Designing a minibinder against a BON domain-containing protein

The target was a BON domain-containing protein from Actinophytocola xanthii. Its site lay across a set of beta strands, bordered by a helix and loops, and mixed exposed hydrophobic side chains with charged ones. All structures and outcomes described here are a model's predictions, plausible but untested by experiment.

Target sequence: MVDENGGREQREEADMSTAVMGLDEEIRERVERAVAAAAPAEHAVVTASVDRGVVLLVGRVEYHATLPAVERAVRAVPGVVEVRNRIGYLWGDGSGRGA

Starting binder, 94 residues: MSLKELLEKLIEEFMKDVPESENLKKIYYITLLMEMIDKVEEIVEVTDKQNKKMFKVLKKLNKEVRKAVKKGESEEKIKELHLKAVDKIIEILQ

Folding the sequences together gives this model.
């Protein structure tokens, strides 16, 4: 009748794993909304992944201004610890379309 | 080796090592899309009109792949989506 301690250890470990994945999933959802707002699909193909609050941004954007706008919007999301920006420009490095 | 063959080879190589988790798959397939763009730009001088048309093809490909990953569709289905996009890209670049 005293097996509860062993079960508690397994439950705590599983609960912590679930909580970490849940936090990252909430952050990812907010990041994806921030990306969609800053980089509308008409002018960008961008995806984000989140791992322990570190956001990796990958993809291509049509306009120069979109890249810093996306990064700034993502940095503002609660829970984001670091942003690793791997977004490039569609028409070569640093040669986005001006307007 | 033709641009079409190079893109098909790139896709085949990526399909060998597709990660299992949905989160890693998202990054993996967008990385493939970026590599396809880079390969085209490396080999072909693309006009602004062609670039715009190719971007539309790649946006549609990304949307279809994201849906397929979320639905748990097979890697063979996802490969077919990429190969269809290659055909459209080659047609634009003629």
């Amino acid at each position: 009748m005293v097996d509860e301690n062993g079960g508690r250890e397994q439950r705590e470990e599983a609960d912590m794993s679930t909580a970490v994945m849940g936090l990252d999933e909430e952050i990812r959802e907010r990041v994806e909304r921030a990306v969609a707002a800053a980089a509308p699909a008409e002018h960008a193909v961008v995806t984000a992944s989140v791992d322990r609050g570190v956001v990796l941004l990958v993809g291509r954007v049509e306009y120069h201004a979109t890249l810093p706008a996306v990064e700034r919007a993502v940095r503002a999301v609660p829970g984001v610890v670091e942003v690793r920006n791997r977004i490039g420009y569609l028409w070569g490095d640093g040669s986005g379309r001006g307007a | 080796m033709s641009l079409k063959e190079l893109l098909e080879k790139l896709i085949e190589e990526f399909m060998k090592d597709v990660p299992e988790s949905e989160n890693l798959k998202k990054i993996y397939y967008i990385t493939l899309l970026m590599e396809m763009i880079d390969k085209v730009e490396e080999i072909v001088e693309v006009t602004d009109k062609q670039n715009k048309k190719m971007f539309k093809v790649l946006k549609k490909l990304n949307k279809e792949v994201r849906k397929a990953v979320k639905k748990g569709e097979s890697e063979e289905k996802i490969k077919e989506l990429h190969l269809k996009a290659v055909d459209k890209i080659i047609e634009i670049l003629q």

The binder's second helix laid I27, I30 and M34 along the target's strands, while its third helix brought N51 and F55 against the loops. Each variant was made from the best design so far and compared with it.

The first swap, D38N, changed a binder aspartate that formed a salt bridge with target R60. The variant ranked lower and could not be placed reliably on the target. Asparagine is similar in size but neutral, so the charge probably mattered.

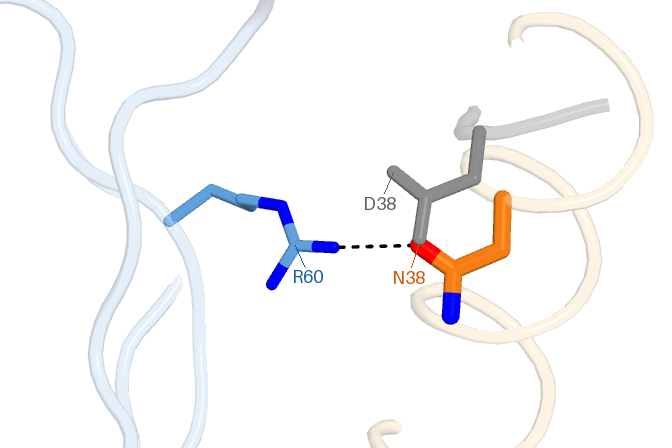
D38N beside target R60, with the old side chain in gray, the new one in orange and target residues in blue. Throughout, dashed lines are the polar contacts of just the one model drawn; the discussion ignores those that don't recur across predictions.

Next came I30F, M34Y and I37V on the second helix. I30 had rested on target V45, T47 and V58, M34 on V58, G59 and R60, and I37 on R60. Predicted affinity was lower, with no dependable pose. The aromatic rings may have crowded the strands, though no swap was tested separately.

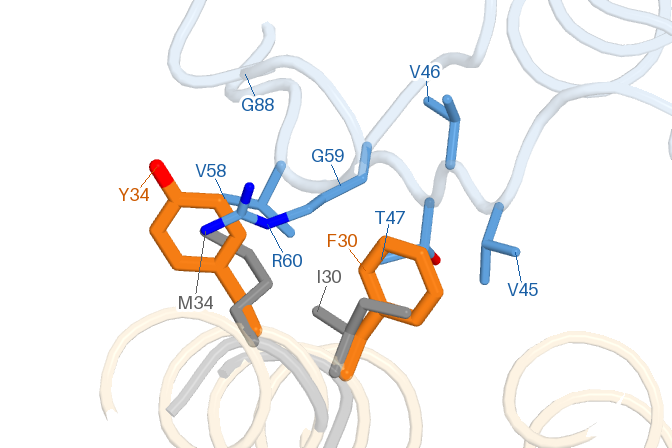
I30F and M34Y with target V45, T47, V58, G59 and R60.

N23D, I27A and N62H altered, respectively, a hydrogen bond to target R28, a contact with S49 and a contact with V45. This combination ranked lower, and its placement was uncertain. Lost packing at binder position 27 was one possible cause among several.

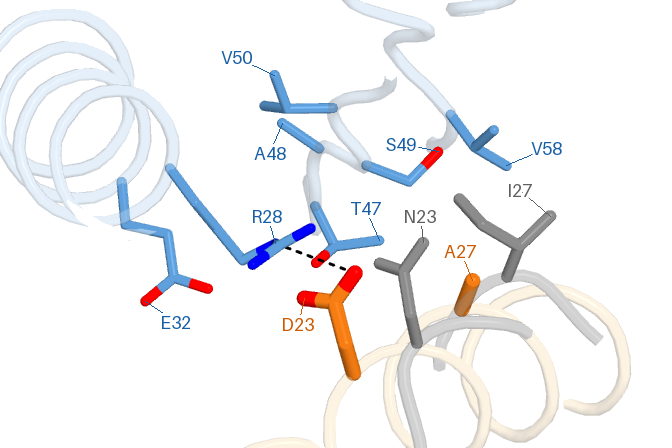
N23D and I27A near target R28, T47, S49 and V58.

I30P replaced only the isoleucine lying over target V45, T47 and V58. It ranked lower, and no trustworthy complex emerged. Proline lacks the backbone NH that a helix uses for hydrogen bonding, so it may have distorted the second helix.

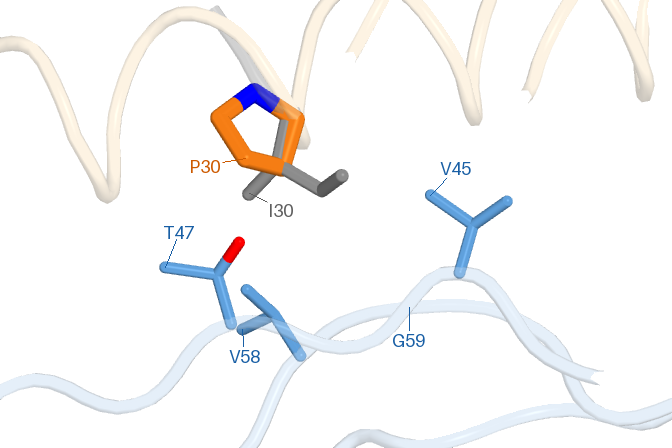
I30P, laid onto the earlier design's pose, with target V45, T47, V58 and G59.

Another variant combined N23E, M34N and F55Y. N23 had bonded to target R28, M34 had lain along V58 to R60, and F55 had touched H43, E62 and L90. Predicted affinity fell, and the binding geometry was unresolved. Making packing residues more polar may have been costly, but the effects could not be separated.

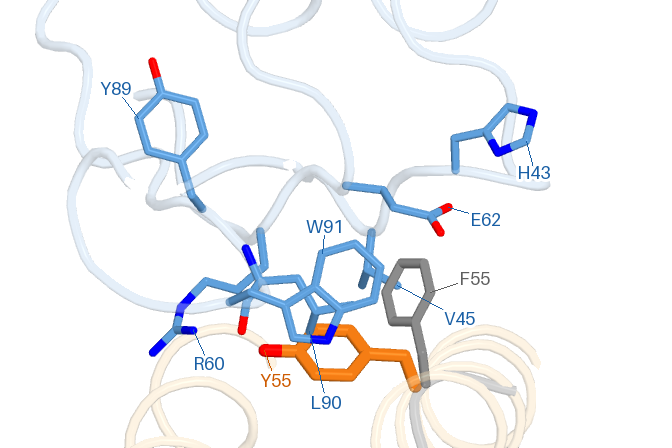
F55Y, laid onto the earlier design's pose, with target H43, V45, E62 and L90.

K52L, still on the starting design, changed a third-helix lysine with no lasting target contact. The variant ranked far higher and became the best design so far. L52 packed against target W91, and leucine probably suited that broad aromatic ring better than a charged lysine had. Binder D48 also reached W91, N51 reached target L90, and N23 gained a hydrogen bond to target E25, while M34 lost target V58.

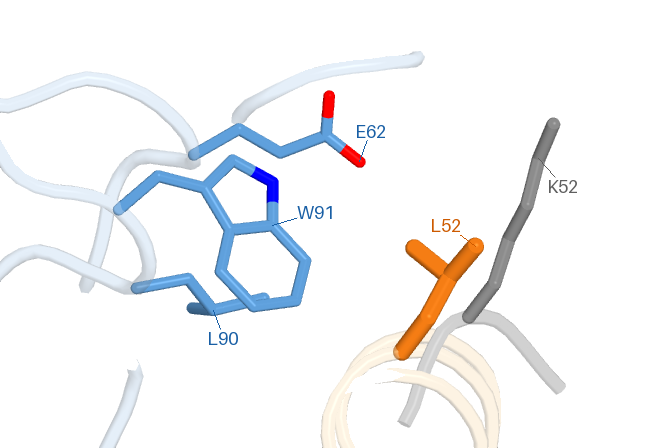
K52L with target E62, L90 and W91.

With L52 carried forward, N51E replaced the asparagine lying against target L90 and W91. The ranking was essentially unchanged, and the swap was not kept. In a different pose, E51 touched L90 and formed a salt bridge with target R60, which perhaps offset the loss of its W91 contact.

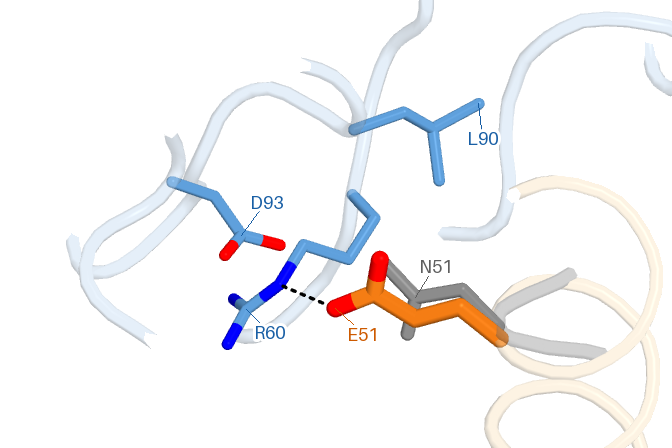
N51E with target R60, L90 and D93, the old binder laid onto the new pose.

D38T, F55E and R66Y came together. D38 had paired with target R60, and F55 now sat among target H43 to V45, R60 to E62, and L90. R66 had bonded to target E32 and T47, close to the like charge of R28. Predicted affinity was far lower, without a reliable pose. Burying a glutamate beside target E62 was a plausible problem, as was removing salt bridges.

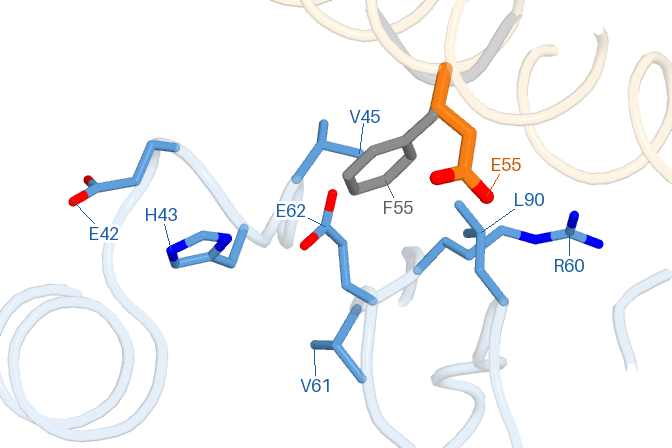
F55E, laid onto the earlier design's pose, with target H43, V45, R60, E62 and L90.

I30A shortened the side chain covering target V45 to T47, V58 and G59. This variant ranked far lower. A30 reached only T47, and other contacts vanished, including a salt bridge from binder E41 to target R60. Isoleucine's bulk apparently helped seat the helix on the strands.

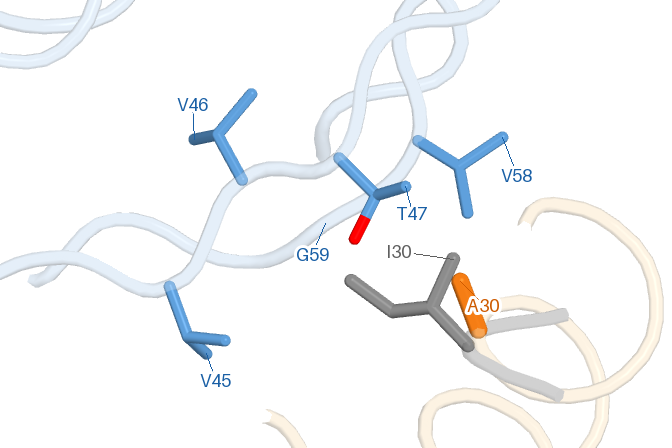
I30A with target V45, V46, T47, V58 and G59.

N62D put a charge on the binder residue touching target V45. Predicted affinity was much lower. D62 still touched V45, but binder R66 gave up its salt bridge to target E32, left R28 and bonded to the backbone of V46. The aspartate, one helical turn away, may have redirected that arginine.

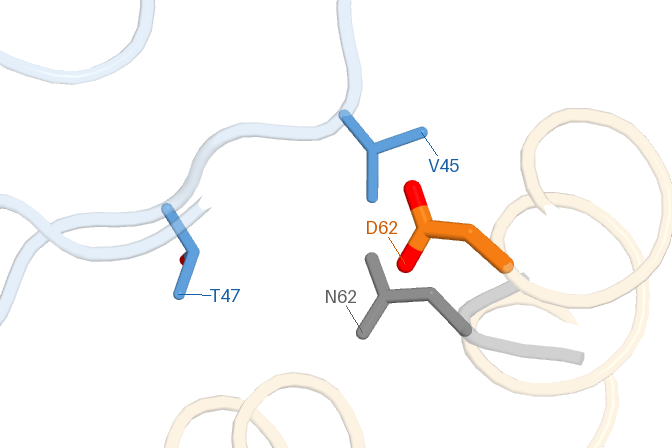
N62D with target V45 and T47.

D17E lengthened a binder loop residue that had no consistent contact with the target. It ranked far lower. E17 made no consistent contact either, yet binder N23 lost target E25, F55 lost target V61, and R66 moved from target R28. The contacts did not explain why this swap mattered so much.

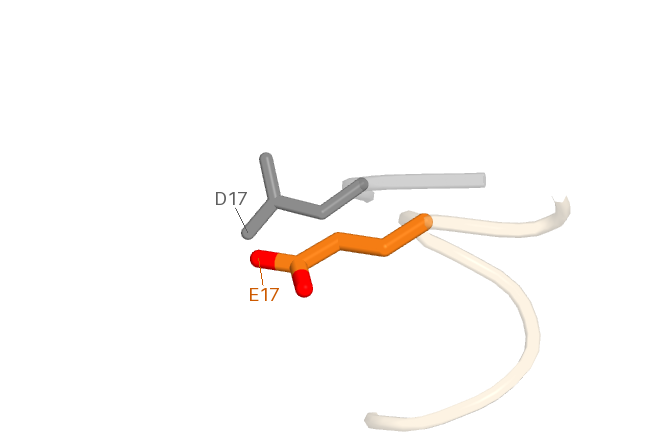
D17E, with no target residue near enough to be drawn.

I27R, E41I and L52I followed. I27 had covered target T47 to S49 and V58, E41 had paired with R60, and L52 had rested on W91. The variant ranked far lower. In a shifted pose, R27 only grazed its strand, I41 just brushed W91, and I52 held no stable contact. Binder K59 gained a salt bridge to target E62, but N23 lost E25 and R28. The swaps together seemed to loosen both ends of the interface.

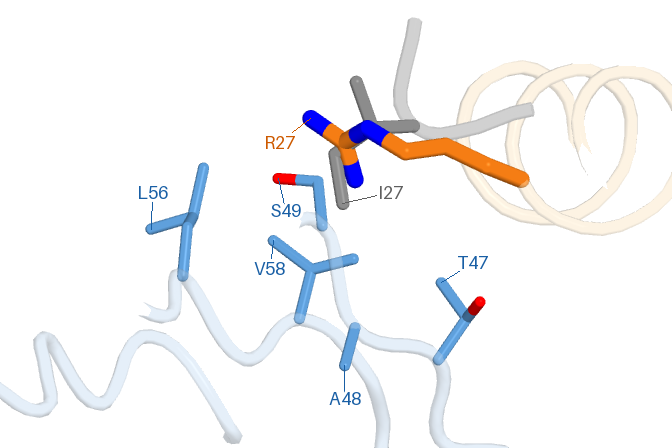
I27R with target T47, A48, S49, L56 and V58.

N62D then returned alongside R66K and H82M. N62 had touched target V45, R66 had bonded to E32 and T47 near R28, and H82, on the fourth helix, had no regular target partner. Predicted affinity was higher, and all three swaps entered the best design so far. D62 kept V45, K66 packed against T47 and hydrogen-bonded to it, and M82 stayed out of contact. Since N62D alone had ranked far lower, its effect seemed to depend on context. Lysine may have been a better neighbor for it, though a contribution from M82 could not be excluded.

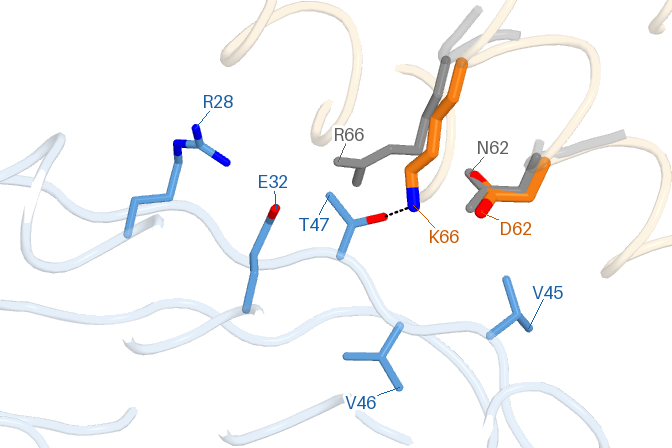
R66K and N62D with target R28, E32, V45, V46 and T47.

D62S shortened the new aspartate where it met target V45. The result ranked far lower. S62 scarcely reached V45, binder I30 lost target V45 and V46, and F55 lost target V61. Serine was probably too small to support this patch, and the missing charge may also have counted.

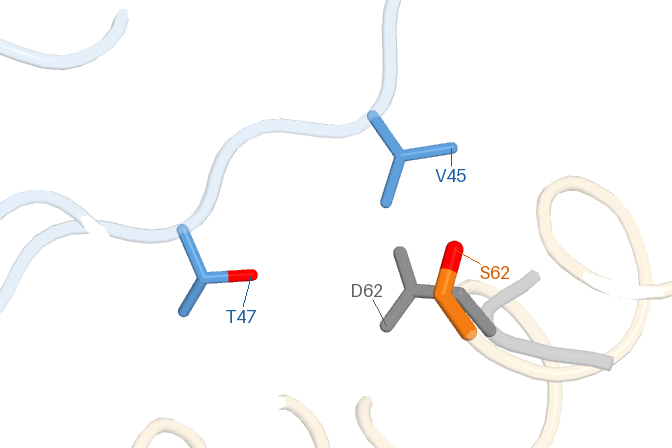
D62S with target V45 and T47.

T31W, E41W and F55Y changed a threonine that skimmed target V58, a glutamate paired with R60, and the phenylalanine nestled among H43, V45, E62 and their neighbors. Predicted affinity was far lower, and no convincing pose was found. The larger side chains may not have fitted, although tyrosine was never tried alone.

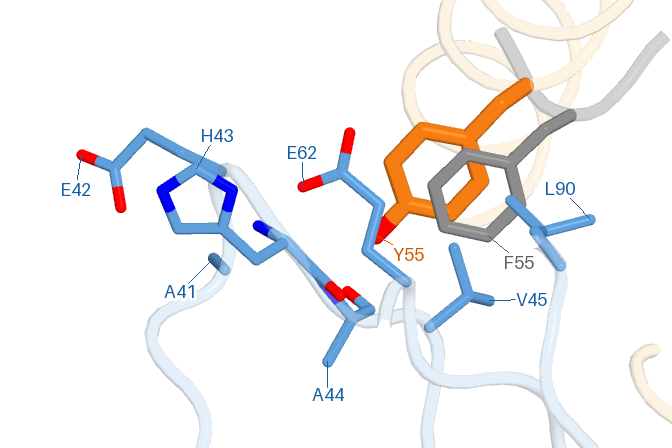
F55Y with target H43, A44, V45, E62 and L90.

N23M replaced the asparagine that hydrogen-bonded to target E25 and leaned on R28. It ranked lower. M23 packed against target R28 and S49, which apparently did not make up for the lost hydrogen bond.

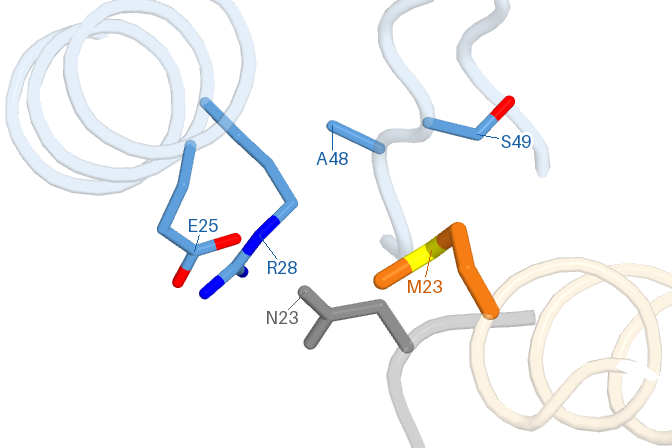
N23M with target E25, R28, A48 and S49.

The best design overall carried K52L, N62D, R66K and H82M. It ranked far higher than the start, and its interface was predicted with confidence.

Final binder: MSLKELLEKLIEEFMKDVPESENLKKIYYITLLMEMIDKVEEIVEVTDKQNLKMFKVLKKLDKEVKKAVKKGESEEKIKELMLKAVDKIIEILQ

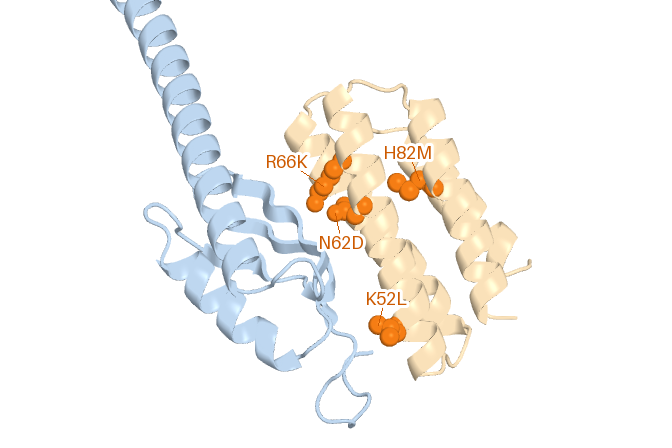
The final complex, with the target in pale blue, the binder in pale orange and side chains that differ from the start as orange spheres.

For this target, the predictions favored well-fitted hydrophobic side chains, most clearly binder L52 against target W91 and binder I30 across the strands. Binder I27 and M34 extended the strand packing, and F55 filled the space between target V45, E62 and L90, though these positions were changed only in combination.

Around that core, the predictions favored an acid at binder position 38, joined by E41, facing target R60, and a hydrogen-bonding asparagine at position 23 near target E25. Position 62 needed enough length to reach target V45, with aspartate favored only in the company of K66 and M82. The choices to avoid were alanine or proline at position 30, asparagine at 38, serine at 62, methionine at 23 and, for unclear reasons, glutamate at 17. Combinations that put bulkier or charged side chains into the hydrophobic contacts also ranked lower.